Designing a minibinder for a bacterial GyrI-like protein

The target is a bacterial protein containing a GyrI-like small molecule binding domain. Its site spans a helix, the neighboring loops and part of a strand, with a mix of hydrophobic and charged side chains.

Target sequence: METKITKSTQVLCATEYLTVQEIGERGEKLCTNIIEEIDKYKLSIVGPWTFVSYGRDGNYDTRFKHEYCVPVENIENYKGIFQIKTLQEIECAFITYQGDLSEENFGGKGYSPLVDSIIKSGRNFTGESREVYHKWVSPESQDNIIEIQFGIK

Starting binder, 92 residues: MKEAAEILRRLVEASERGDDEEHERLVGELERLAEEAEDRDEKGIAEFLAALLKKQKDPQVIRQLLKQVENGEKEQLLLQRDAYFSGFYRFR

This is the structural model for those sequences.
Amino acid sequence: METKITKSTQVLCATEYLTVQEIGERGEKLCTNIIEEIDKYKLSIVGPWTFVSYGRDGNYDTRFKHEYCVPVENIENYKGIFQIKTLQEIECAFITYQGDLSEENFGGKGYSPLVDSIIKSGRNFTGESREVYHKWVSPESQDNIIEIQFGIK
Amino acid sequence: MKEAAEILRRLVEASERGDDEEHERLVGELERLAEEAEDRDEKGIAEFLAALLKKQKDPQVIRQLLKQVENGEKEQLLLQRDAYFSGFYRFR
């Protein structure tokens, strides 16, 4: 099991309370709007997109907090509709996954091995999870590179 | 959660001796427990245990889950459920 303490990071953030089915649809629209505001206010993107979830479960009806975040600099004149905040450092267990977003691959080769290793270790989950999109092409692409992180304590 | 703990103790023993047939039967007992549960949290925990243990046979993992059940760690069991299912309900 690999663990690390993440870096404290300044982000431009859109917060939603949504169900698992809404993540993609709302995410495409929100991330497009975030990029437009970054261009409008001349912010600098300085790191990979990071999606943060709290309380996401296997229930399609559960609404949970989900944050669409991108690390930014040059924020002095930002007057837009999204939030400037700091993603705090956390201790996390993580795995870097390459591939498509199918249940068999993303779930079965990314999430499952990571969760199994954390349970085996006896460490406790904090309830925070993150996906760091080091490379994003499309849901069907074998070239995506996504770091999956679970907060541990 | 007494019933879940008893099933998990037997799952540890079956896994230690490599008894896959007994392991599968005990996972079936967890599935029945989930179907019969009236409490929402206990139902969710039983569903999670059944789903994970259908594929996971490592006695060390089962022992950690047993410890949590015996200690009444419902919040941790539900967080583990959340983490486990996070990768399977992405649209696509």

All structures and binding outcomes here are computational estimates, and none has been measured. Each candidate makes substitutions in the working design, the best binder so far, and is compared with it.

1. Problem: What does A83L, in binder helix 5, do? Solution: The predicted effect is negative. Leucine meets target F125 and F150 just as alanine does, but the pose shifts and binder Y89 loses target G58. Although contacts form elsewhere, the larger side chain probably fits this aromatic patch poorly. A83 stays.

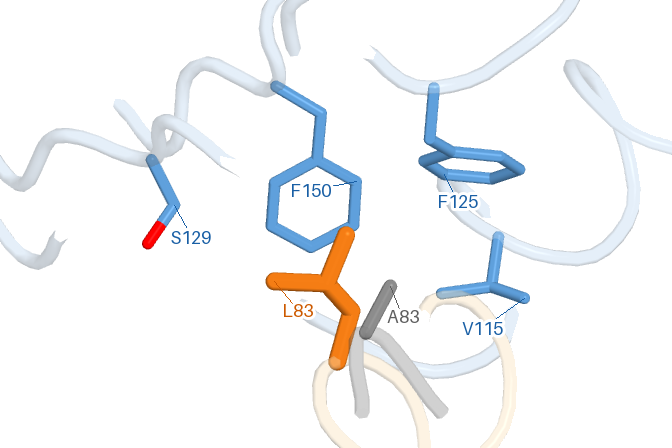
A83L beside target V115, F125 and F150, with the old side chain gray, the new one orange and target residues blue. These views use one predicted model apiece and draw its polar contacts as dashes; some don't hold up in repeat predictions, and the text doesn't count them.

2. Problem: How does L52I, in binder helix 3, fare? Solution: The prediction is essentially unchanged. Both isomers only graze target D116 and I119, so moving the branch point seems to matter little. The working design keeps L52.

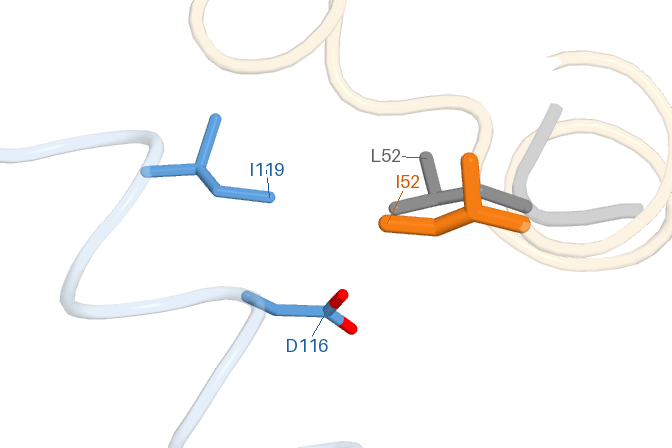
L52I near target D116 and I119.

3. Problem: What follows from F88M, in helix 5? Solution: The candidate is about as likely to bind, by the model. Phenylalanine lies against target E103 and G107, while methionine retains only E103. Binder R90 gains target F106 and binder L79 loses target G127, changes that may offset each other. F88 stays.

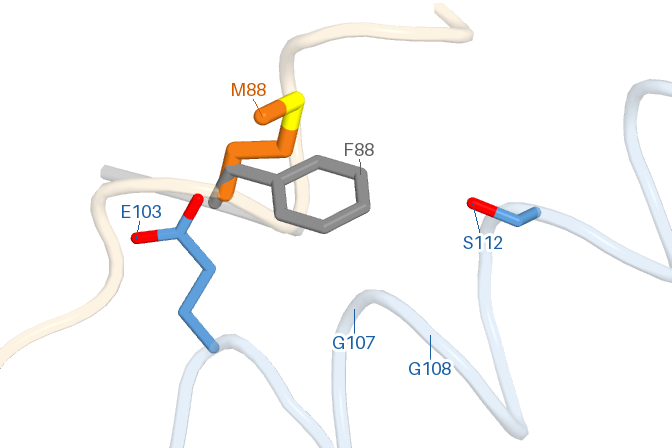
F88M with target E103, G107 and G108.

4. Problem: What happens with L79Q in helix 5 and R90K in the binder's tail? Solution: The pair underperforms badly in silico and is dropped. L79 rests on target F125 and G127, which the polar glutamine hardly reaches, and binder Q76 loses its hydrogen bond to the F125 backbone. Unlike the loosely placed arginine, K90 contacts target F106 firmly and forms a salt bridge with E131, but it also approaches the like-charged R56. Either substitution could be responsible.

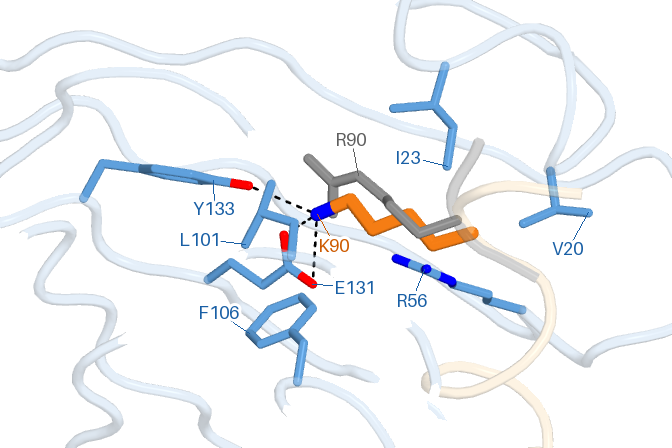
R90K among target R56, F106 and E131.

5. Problem: What does R90Y do alone? Solution: It comes out level in the prediction. Arginine brushes target L101 and F106, and tyrosine brushes V20 instead. Neither appears to contribute much, and R90 stays.

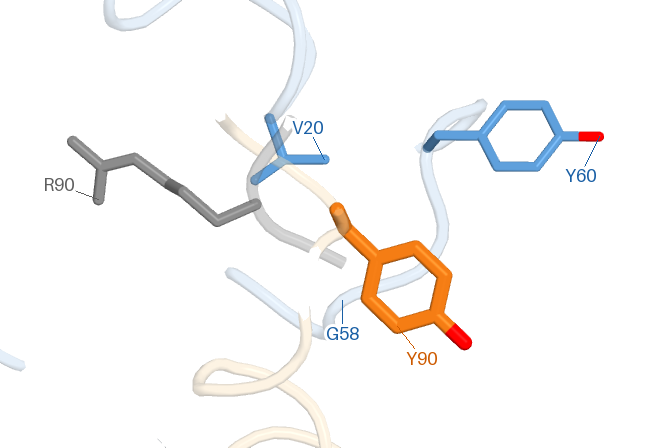
R90Y near target V20, G58 and Y60, with the old binder laid onto the new pose.

6. Problem: How does Q76L, in helix 5, fare? Solution: This candidate is expected to be a much weaker binder. Glutamine sits against target N124 and hydrogen-bonds to the F125 backbone, a bond leucine's side chain cannot make. No reliable pose emerges for the candidate, so its contacts are unknown, but losing that bond is a plausible cause. Q76 stays.

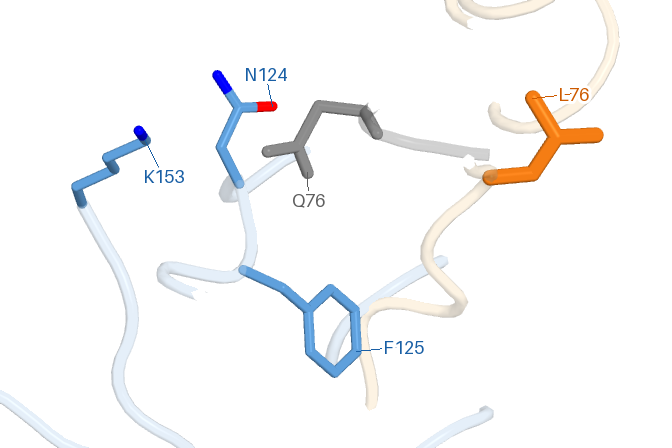
Q76L by target N124 and F125, with the variant laid onto the earlier design's pose.

7. Problem: What follows from Q64N, in binder helix 4? Solution: The candidate outperforms the working design in silico and replaces it. Glutamine leans on target I119, K120 and G122, whereas asparagine hydrogen-bonds to the backbone of I119 and K120. The shorter amide seems well placed to reach carbonyls exposed at the end of the target helix. Binder D58 also settles against target K120.

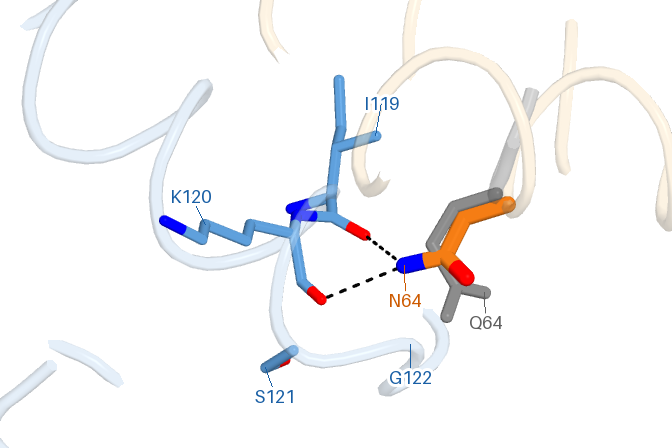
Q64N beside target I119, K120 and G122.

8. Problem: What do F88Y and R90L do together? Solution: They come out behind in the prediction and are dropped. Residue 88 leaves target E103 for V20, and residue 90 trades a slight touch on target L101 for contact with I23. This relocation may suit the end of the binder less well, though neither substitution can be singled out.

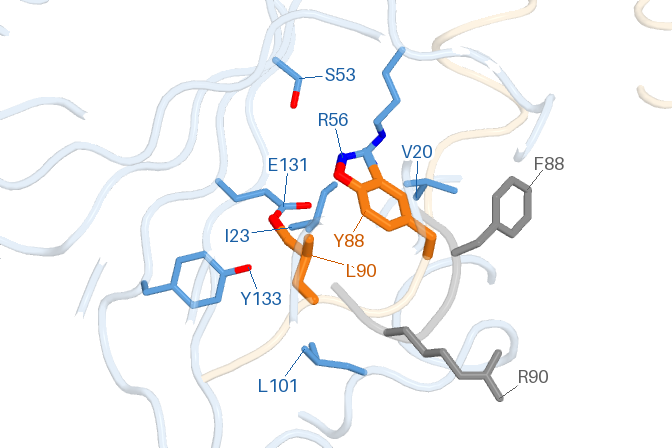
F88Y and R90L with target V20, I23 and L101.

9. Problem: What happens when L52I joins R92K, at the binder's last residue? Solution: The predicted effect is neutral. I52 again skims target D116 and I119. R92 lightly touches a patch including target F51, L101 and W136, while lysine only brushes E140. Neither position seems to grip the target, and neither substitution is kept.

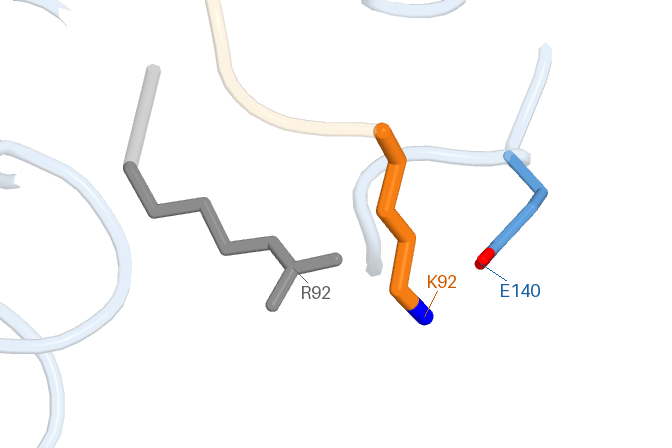
R92K near target E140, with the old binder laid onto the new pose.

10. Problem: How does Q76D fare? Solution: The candidate is far less likely to bind, by the model. Aspartate still meets target N124 but loses the hydrogen bond to the F125 backbone. Binder L79 also loses target G127, and binder G87 its backbone bond to target G107, despite a new bond from binder Q68 to target N124. Together with Q76L, this suggests that glutamine's reach and hydrogen-bond donor matter. Q76 stays.

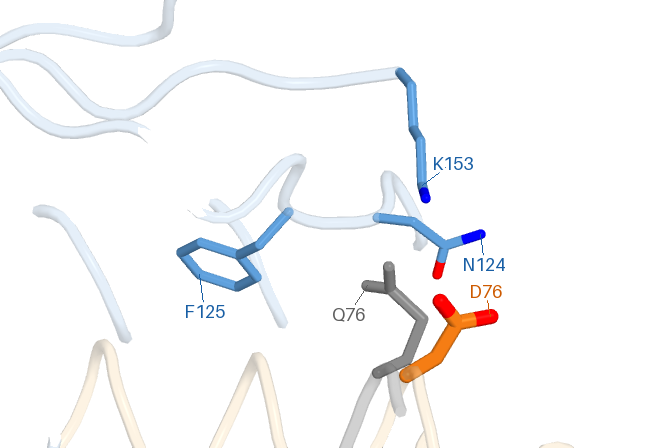
Q76D with target N124, F125 and K153.

11. Problem: What does D82G, in helix 5, do? Solution: The predicted effect is strongly positive, and G82 enters the working design. Aspartate hydrogen-bonds to the backbone of target G58 but presses against R56 and the like-charged D57. Glycine scarcely touches this loop. Removing both charge and bulk probably lets the helix settle closer: binder R81 now bonds to the target D57 backbone, binder L79 reaches target G55, and binder V61 reaches target I119.

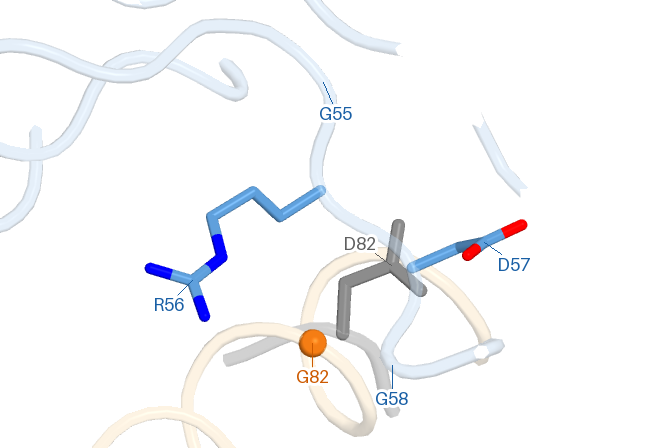
D82G beside target R56, D57 and G58.

12. Problem: What follows from L78F in helix 5 and Y89E in the tail? Solution: The candidate is expected to be a stronger binder, and both substitutions are carried forward. Phenylalanine lies against target D57, which leucine only grazes, although binder R81 loses some contact there. Glutamate keeps tyrosine's contact with target Y60 and adds V20 and a salt bridge to R56. Fuller surface contact and charge pairing could each help, and their shares are unknown.

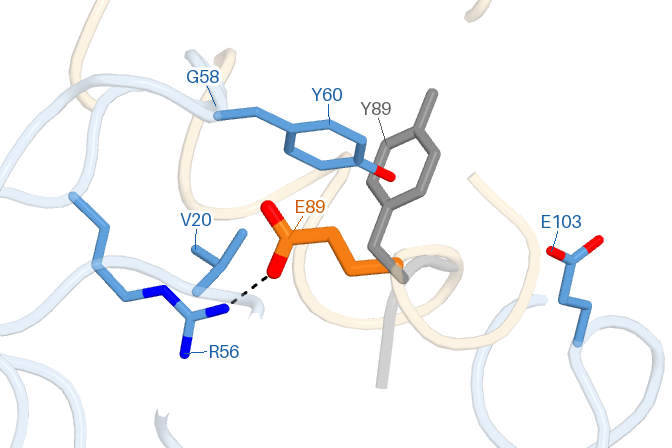
Y89E with target V20, R56 and Y60.

13. Problem: What do L52Y and V61N, in helices 3 and 4, do together? Solution: The candidate ties with the working design in silico and is not kept. Tyrosine turns leucine's faint contact with target D116 and I119 into a firm one and hydrogen-bonds to D116. N61 retains valine's contacts with target I119 and K120 and bonds to the D116 backbone. The added bonds may only repay the cost of taking polar groups out of water.

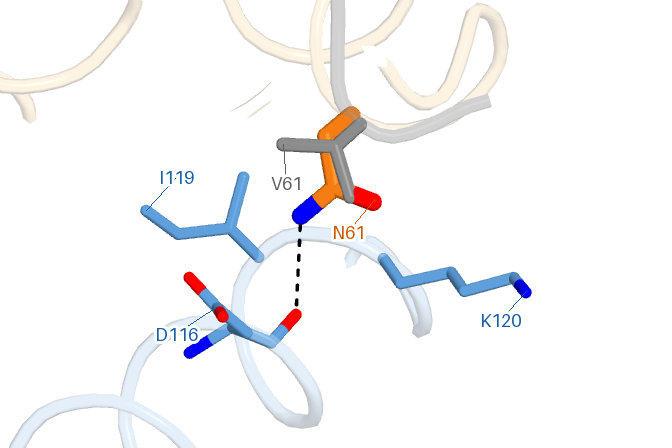
V61N beside target D116, I119 and K120.

14. Problem: How does L52Y fare with A83W? Solution: The pair comes out far behind in the prediction and is dropped. Y52 again bonds to target D116. Tryptophan adds target G127 and S129 to alanine's F125 and F150, but binder Q76, F78 and R81 lose contacts with target F125, D57 and G58, respectively. Given candidates 1 and 13, crowding at 83 is the likelier cause, though it is not isolated here.

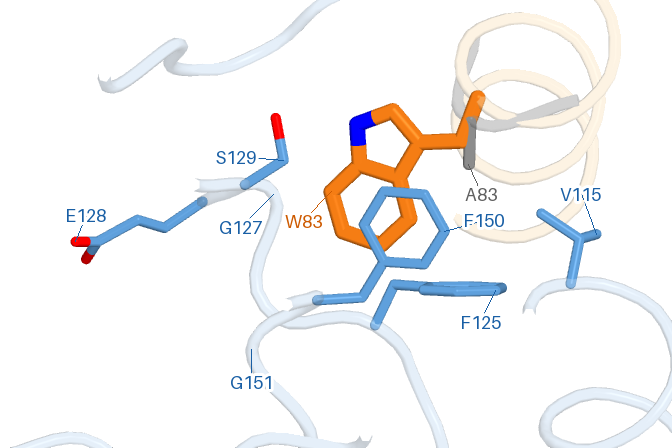
A83W among target F125, G127, S129 and F150.

15. Problem: What happens with F78L and G82E? Solution: The candidate is much less likely to bind, by the model. Leucine gives up phenylalanine's firm contact with target D57. Glutamate fills the space glycine leaves, meeting target G58 and forming a salt bridge with R56, while binder L79 loses target G55 and binder R81 its bond to the D57 backbone. An acidic side chain at 82 may again hold the helix off this loop, but F78L could share the blame. F78 and G82 stay.

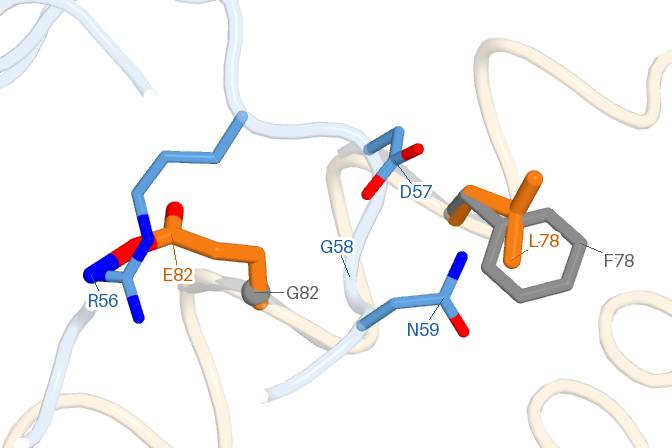
G82E and F78L along target R56, D57 and G58.

16. Problem: What does A83L do in the present working design? Solution: It underperforms by a wide margin in silico. Leucine keeps alanine's partners, target F125 and F150, and binder Y84 gains target S112 and V115. However, binder R81 and G87 lose hydrogen bonds to the backbone of target G58 and G107, and binder Q76 loses some contact with target F125. Extra bulk appears to unseat helix 5, so A83 stays.

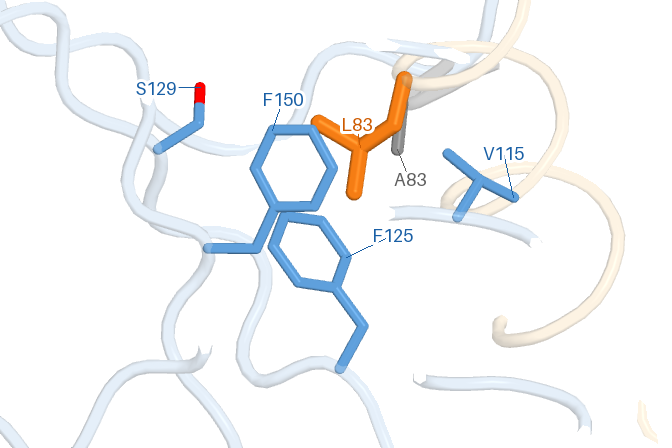
A83L with target V115, F125 and F150.

17. Problem: What follows from R81A, in helix 5? Solution: Predicted binding is about the same. Arginine hydrogen-bonds to target N59 and the backbone of D57 and G58, whereas alanine hardly reaches the loop. The contacts do not explain why this loss costs so little. R81 stays.

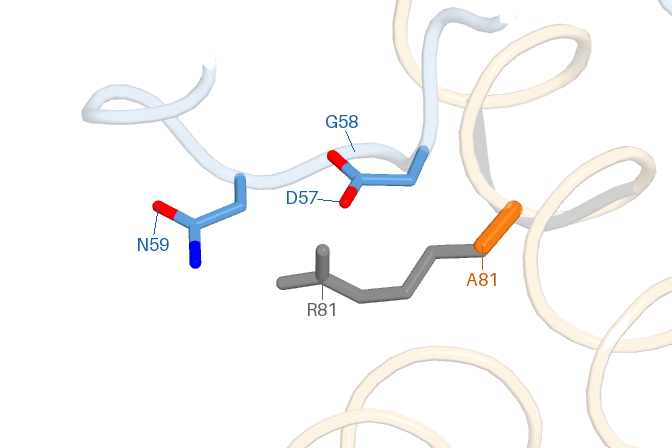
R81A beside target D57, G58 and N59.

The best design overall is candidate 12, which carries Q64N, L78F, D82G and Y89E. It comes out far ahead of the starting binder in the prediction, with a confidently modelled interface.

Final sequence: MKEAAEILRRLVEASERGDDEEHERLVGELERLAEEAEDRDEKGIAEFLAALLKKQKDPQVIRNLLKQVENGEKEQLFLQRGAYFSGFERFR

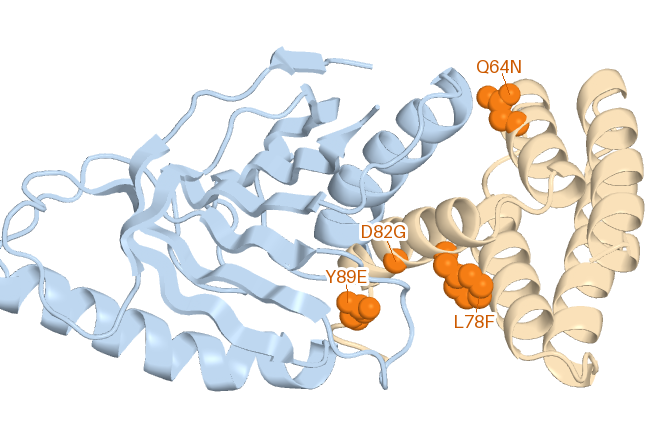
The final complex, with the target pale blue, the binder pale orange and the side chains that differ from the start as orange spheres.

What does this target want from a binder? The predictions favor a closely seated helix 5, with glutamine at 76 bonding to the target F125 backbone, a small alanine at 83 against target F125 and F150, and glycine at 82 beside the target's R56 to G58 loop. They also favor asparagine at 64, bonding to the backbone of target I119 and K120. Aromatic F78 against target D57 and acidic E89 opposite target R56 are favored as a pair. Hydrophobic L79 and F88 are reasonable to keep, though the evidence against alternatives comes from paired substitutions and methionine does as well at 88. Binder Q56 and D58, which bond to target D116 and K120, remain untested.

The predictions argue against bulk at 83, leucine or aspartate at 76, and acidic side chains at 82, most clearly aspartate. Positions 52, 61, 81, 90 and 92 look more tolerant, and an added hydrogen bond or salt bridge does not by itself ensure better predicted binding.